# Shaping a nanobody against an Hpt domain-containing protein

The target is an Hpt domain-containing protein from Coprobacillaceae, possibly a single domain of it: MNLKEAYQQFGGDYQGVMTRLQNEEMITRLAKKFIDDESYQSLKENLEKNNIDEAFRFVHTLKGICSNFGFNDLYESSCLLTEELRNRQTEHVEEYFKKITNDYEKVIQALKQLD

The starting binder is a nanobody of 121 residues: QVQLQESGGGLVQAGGSLRLSCAASGRTSDEIRMGWFRQAPGKEREFVAAILMENGSKNYADSVKGRFTISRDNAKNTVYLQMNSLKPEDTAVYYCAAIVLYEGLRLRYYWGQGTQVTVSS

The site is largely helical. Target Leu21, Met26, Leu30, Phe34, Ile65 and Phe69 supply nonpolar surface, while target Arg20, Arg29 and Lys33 carry positive charge. The nanobody approaches with its three binding loops, CDR1 to CDR3, and part of its framework.

All structures and effects on binding described here are computed predictions, not laboratory measurements. Numbering is sequential along each chain rather than by an antibody scheme, and residues belong to the binder unless marked as the target's. Each trial modifies the baseline, the best design so far.

## The framework edge

Trial 1 puts glycine in place of Asn59. With this substitution, predicted binding is about the same as for the baseline. Asn59 forms a hydrogen bond to the backbone of target Gln22, whereas glycine makes no lasting contact, so that bond probably contributes little. The baseline keeps Asn59.

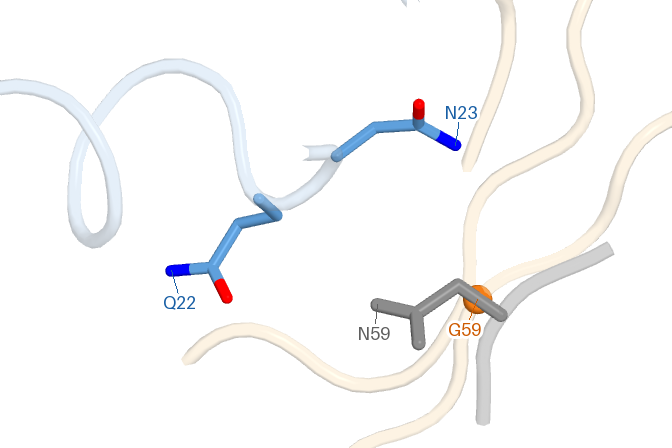
Glycine in place of Asn59 near target Gln22 and Asn23, with the old residue gray, the new one orange and the target's residues blue. Here and below, any dashes link polar atoms that lie close in one sampled model; a bond that most other predictions lack is treated as absent in the text.

## CDR3 and its neighboring loops

Trial 2 combines methionine in place of Arg33 with asparagine in place of Leu107. This binder is predicted to grip the target worse. In CDR1, Arg33 hydrogen-bonds to the backbone of target Leu21 and lies against target Met26. In CDR3, Leu107 covers target Leu21, Asn68 and Phe69. The variant cannot be placed reliably on the target, and either the loss of a hydrogen-bond donor or the loss of nonpolar surface could be responsible.

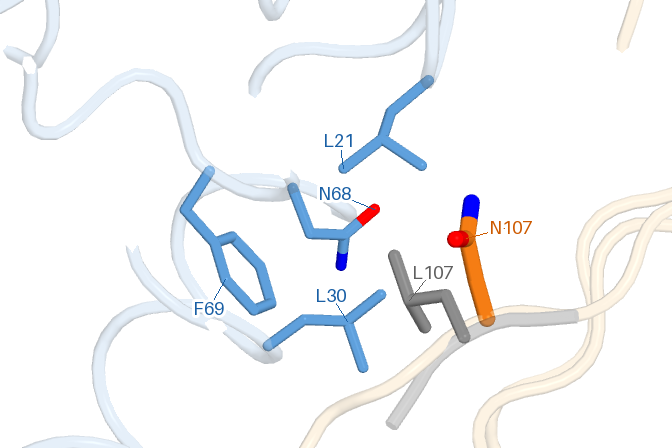
Asparagine in place of Leu107, with target Leu21, Leu30, Asn68 and Phe69.

Trial 3 introduces tyrosine in place of Asn55 and phenylalanine in place of Leu105. The variant shows poorer predicted binding. Asn55, in CDR2, only grazes target Glu25, but Leu105, in CDR3, nestles among target Lys33, Phe34, Ile65 and Phe69. An aromatic ring may be too bulky there, although the new binding geometry is uncertain and the two substitutions cannot be judged separately.

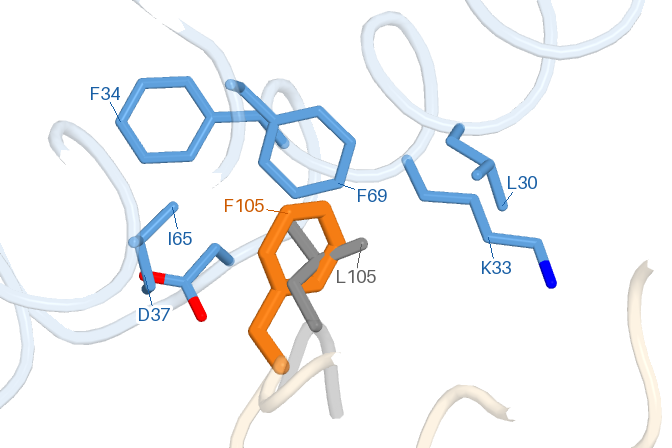
Phenylalanine in place of Leu105, with target Lys33, Phe34, Ile65 and Phe69.

Trial 4 tests glutamine in place of Leu105 alone. Binding is predicted to be weaker than for the baseline. No dependable arrangement of the complex emerges, but a polar amide would plausibly pay a price for shedding water among the target's nonpolar side chains.

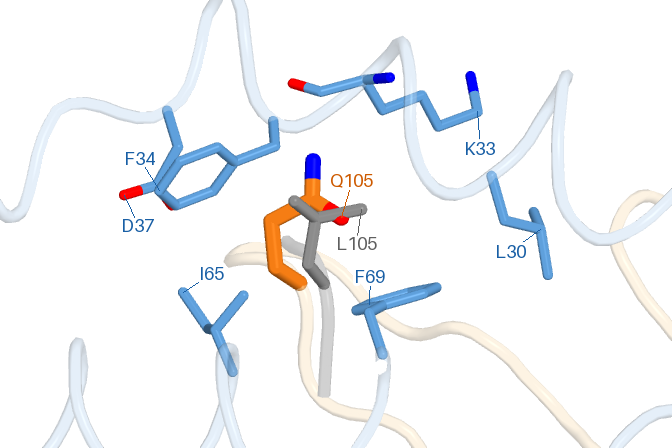
Glutamine in place of Leu105, with target Leu30, Phe34, Ile65 and Phe69.

Trial 5 pairs glutamine in place of Glu54 with phenylalanine in place of Ile99. The modelled grip on the target worsens. Glu54, in CDR2, forms a salt bridge with target Arg29, and Ile99, in CDR3, brushes target Arg20, Leu21 and Met26. The new contacts are unresolved, leaving both lost charge and added bulk as possible causes.

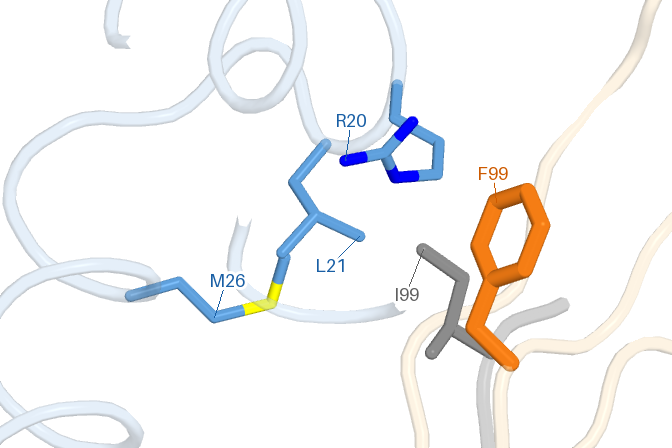
Phenylalanine in place of Ile99, with target Arg20, Leu21 and Met26.

Trial 6 uses valine in place of Leu105. This variant shows poorer computed binding. Its position on the target is uncertain, but the shorter valine probably cannot reach as far toward target Phe34 and Ile65. Together with the glutamine result, this suggests that both shape and nonpolar character matter here.

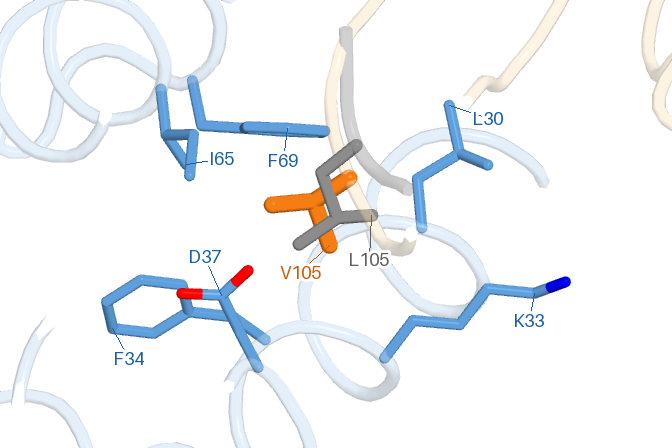
Valine in place of Leu105, with target Lys33, Phe34, Ile65 and Phe69.

## Around target Arg20, Met26 and Arg29

Trial 7 puts aspartate in place of Ser29 in CDR1. Predicted binding stays about level with the baseline. Neither side chain keeps hold of the target, so the added charge apparently finds no partner. The starting design remains the baseline.

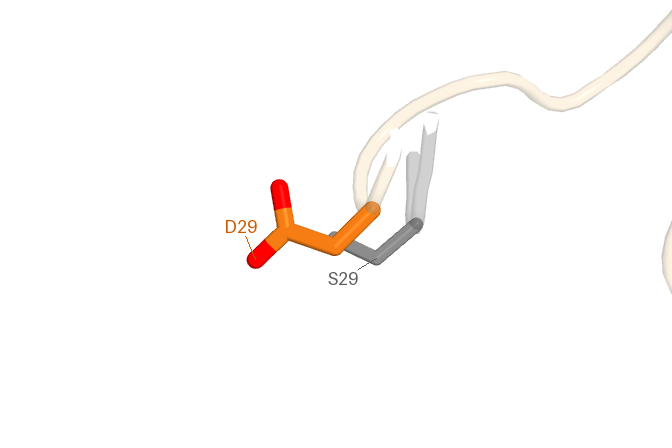
Aspartate in place of Ser29, with no target residue near enough to draw.

Trial 8 combines aspartate in place of Glu31 with valine in place of Ile99. This binder is predicted to grip the target better. Glu31, in CDR1, has no stable partner, whereas Asp31 forms a salt bridge with target Arg29. Val99 settles against target Leu21, which isoleucine only brushes.

Elsewhere, Arg33 gains a hydrogen bond to the backbone of target Arg20, Tyr109 packs against that same arginine, and Leu101 meets target Lys33. The shorter side chains may let the loops seat more closely, though neither can be credited alone. Both enter the baseline.

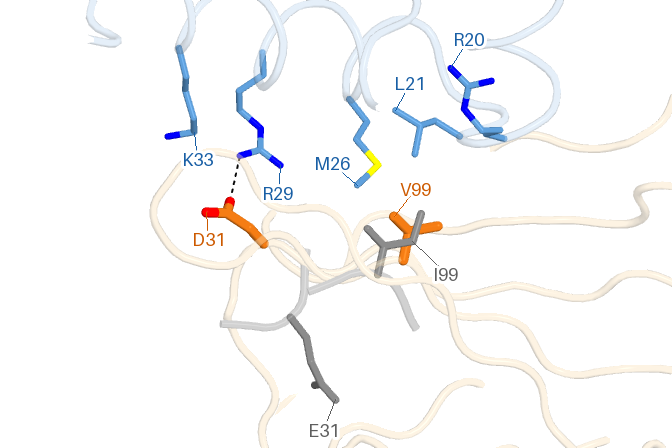
Valine in place of Ile99 and aspartate in place of Glu31, with target Arg20, Leu21, Met26, Arg29 and Lys33.

Trial 9 tests phenylalanine in place of Leu52 in CDR2. The variant shows far poorer predicted binding. Leucine rests against target Asn23 and Met26, while phenylalanine yields no trustworthy model of the complex. The space may be too tight for a rigid ring.

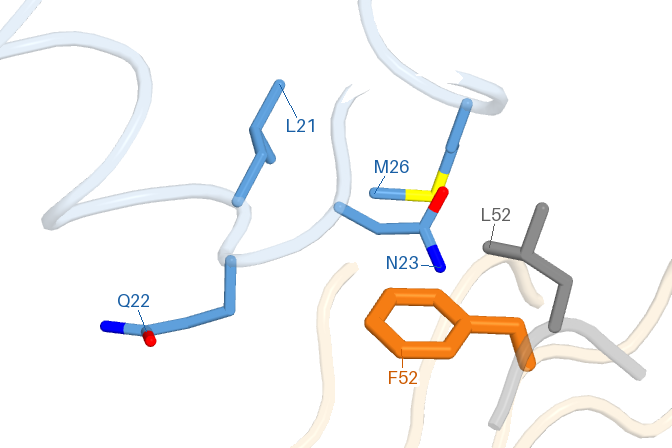
Phenylalanine in place of Leu52, with target Leu21, Gln22, Asn23 and Met26.

Trial 10 puts alanine in place of Arg33. Binding is predicted to be far weaker than for the baseline. Arginine now hydrogen-bonds to the backbone of target Arg20 and Leu21 while lying along target Met26. The variant's placement is unclear, but a methyl group can supply neither those bonds nor that reach, which likely explains the loss.

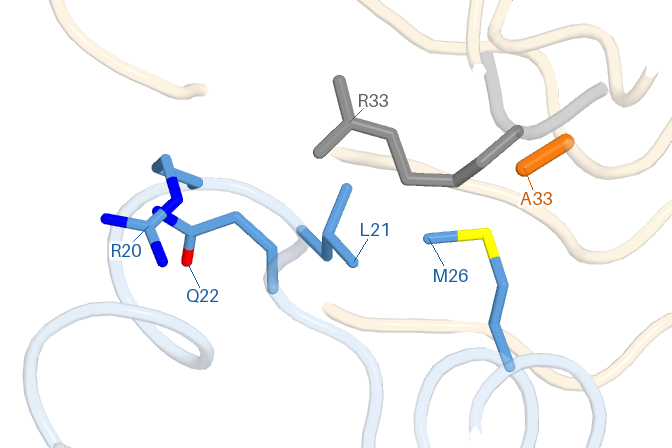
Alanine in place of Arg33, with target Arg20, Leu21, Gln22 and Met26.

Trial 11 introduces tyrosine in place of Glu54. The computed grip is about the same. Tyrosine trades the salt bridge to target Arg29 for a hydrogen bond and packing with that residue, while Leu105 loses touch with target Phe69. Gains and losses may cancel, and the baseline retains Glu54.

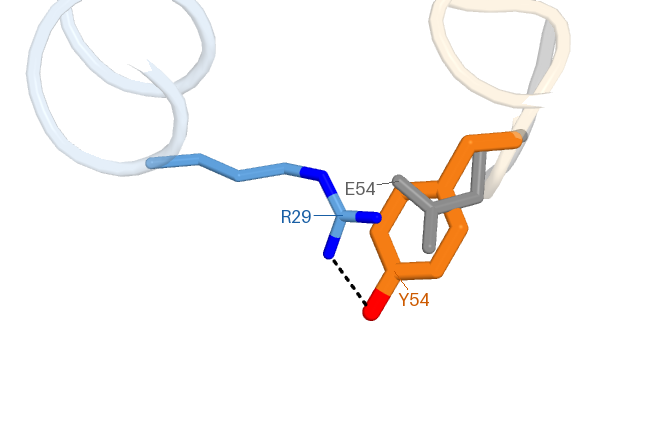
Tyrosine in place of Glu54, with target Arg29.

Trial 12 uses aspartate in place of Tyr109 in CDR3. This variant shows better predicted binding. Tyrosine leans on target Arg20 and Leu21; aspartate gives up the leucine contact but stays against the arginine and forms a salt bridge with it. Leu107 also gains packing and a backbone hydrogen bond with target Arg20. Matching this positive charge seems worth more than covering it with a ring, and Asp109 joins the baseline.

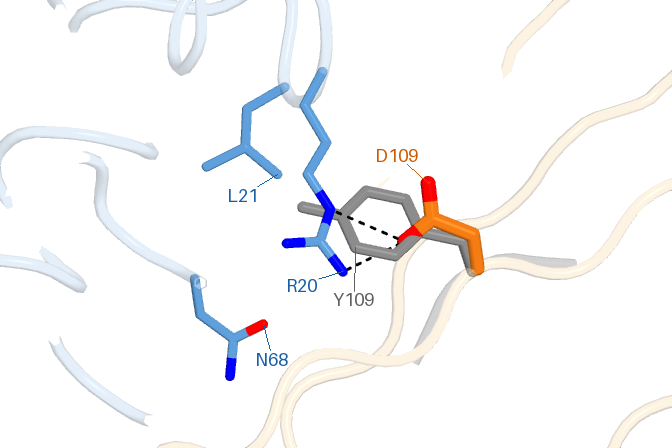
Aspartate in place of Tyr109, with target Arg20, Leu21 and Asn68.

Trial 13 combines isoleucine in place of Leu52 with threonine in place of Val99. Modelled binding is weaker than for the baseline. Ile52 still meets target Met26 but loses target Asn23, and Ser57 loses its hydrogen bond to that asparagine. Thr99 keeps the contact with target Leu21 but brings a hydroxyl to a nonpolar neighbor. Altered branching, added polarity or both could account for the decline.

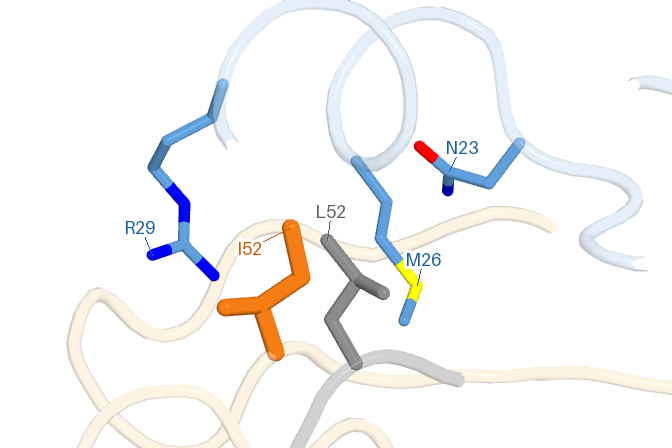
Isoleucine in place of Leu52, with target Asn23, Met26 and Arg29.

Trial 14 tests histidine in place of Arg33. This binder is expected to grip the target worse. Both residues touch target Met26, but arginine in this baseline bonds to the backbone of target Arg20, and histidine to that of target Leu21. Arginine's combination of length and positive charge, also missing in alanine and methionine, appears to suit this stretch of backbone.

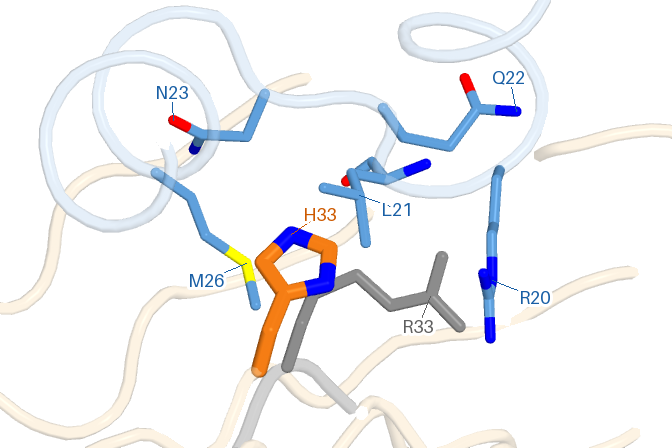
Histidine in place of Arg33, with target Arg20, Leu21 and Met26.

Trial 15 puts isoleucine in place of Asp31. The variant shows far poorer computed binding. Aspartate pairs with target Arg29 and touches target Leu30, whereas isoleucine holds neither. Although Ile32 gains contact with target Met26, Ser57 loses its bond to target Glu25, and Leu101 leaves target Leu30 and Lys33. The salt bridge may therefore help position the other loops too.

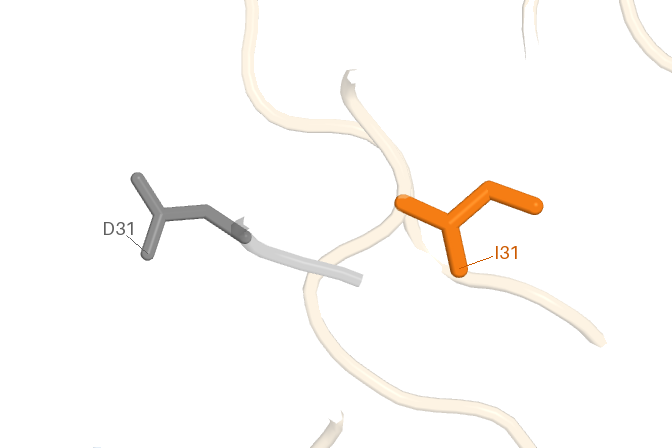
Isoleucine in place of Asp31, with the old binder laid onto the new pose and no target residue near enough to draw.

## Along CDR2

Trial 16 introduces isoleucine in place of Glu54. Predicted binding is stronger than for the baseline. The salt bridge to target Arg29 gives way to a glancing touch, so the contacts do not explain the gain. With Asp31 already paired to that arginine, a second acid may be unnecessary, which would also fit the tolerance of tyrosine. Ile54 is carried forward.

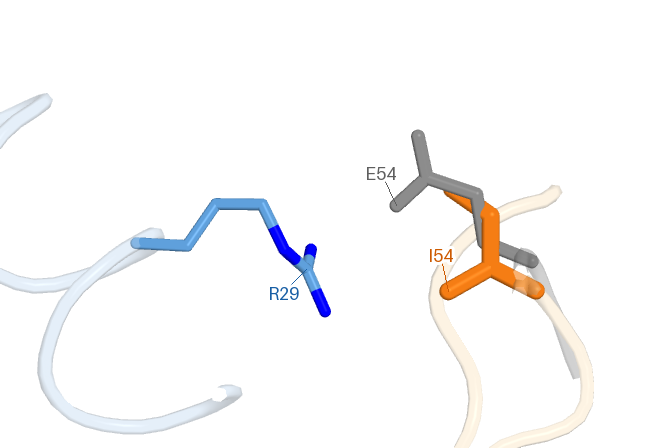
Isoleucine in place of Glu54, with target Arg29.

Trial 17 pairs asparagine in place of Ser57 with proline in place of Glu103. This binder is predicted to grip the target far worse. Ser57 hydrogen-bonds to target Asn23 and Glu25, and asparagine keeps only the latter bond, although Asp31 gains packing against target Leu30. Position 103 has no persistent contact in either form, but proline could restrict the shape of CDR3. Either substitution might be the cause.

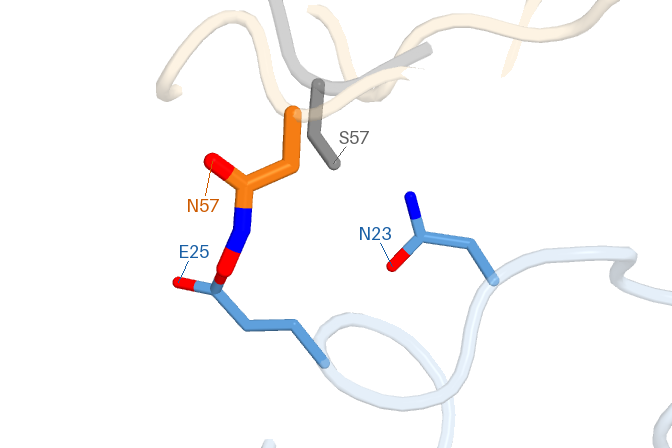
Asparagine in place of Ser57, with target Asn23 and Glu25.

Trial 18 uses threonine in place of Met53. The variant shows far poorer predicted binding. Neither residue engages the target steadily, and Ile54 even gains packing against target Arg29, so the contacts leave the loss unexplained. Methionine may support the conformation of CDR2.

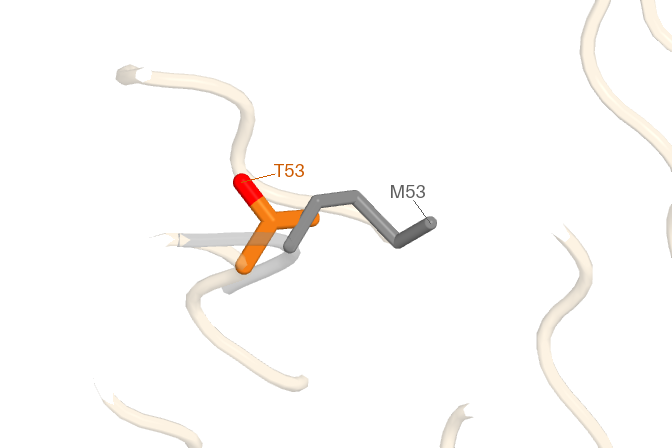
Threonine in place of Met53, with no target residue near enough to draw.

## The whole interface

The best design is that of trial 16, which carries Asp31, Ile54, Val99 and Asp109 and is predicted to bind far better than the start, with a confidently modelled interface.

Its sequence is: QVQLQESGGGLVQAGGSLRLSCAASGRTSDDIRMGWFRQAPGKEREFVAAILMINGSKNYADSVKGRFTISRDNAKNTVYLQMNSLKPEDTAVYYCAAVVLYEGLRLRDYWGQGTQVTVSS

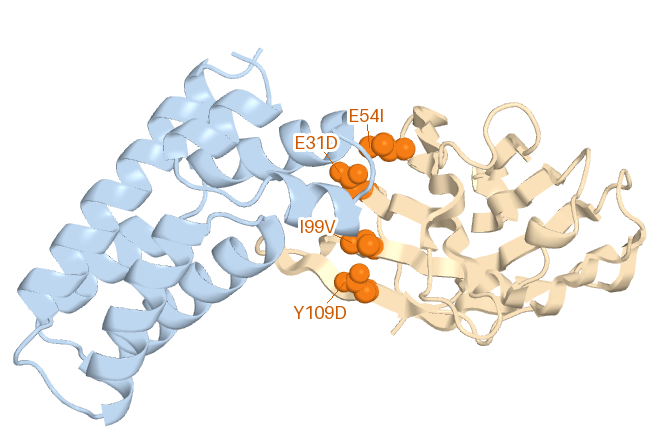
The final complex, with the target pale blue, the binder pale orange and the side chains that differ from the start as orange spheres.

The predictions favor a short acidic side chain for each of two target arginines: Asp31 for target Arg29 and Asp109 for target Arg20. They also favor arginine at position 33, reaching the backbone of target Arg20 across target Leu21 and Met26.

For nonpolar contacts, they favor moderately sized aliphatic residues: Leu105 among target Phe34, Ile65 and Phe69, and Leu52 against target Met26. Val99 and Leu107 cover target Leu21, and the small, polar Ser57 bonds to target Asn23 and Glu25, although the evidence for these three comes only from paired substitutions. Position 54 does best with isoleucine once Asp31 is present, while positions 29 and 59 tolerate the changes tried.

The predictions argue against removing the charge at position 31 or 33, placing a ring at 52, or shortening Leu105 or making it polar. They also favor keeping Met53, a reminder that a residue can matter without a lasting contact with the target.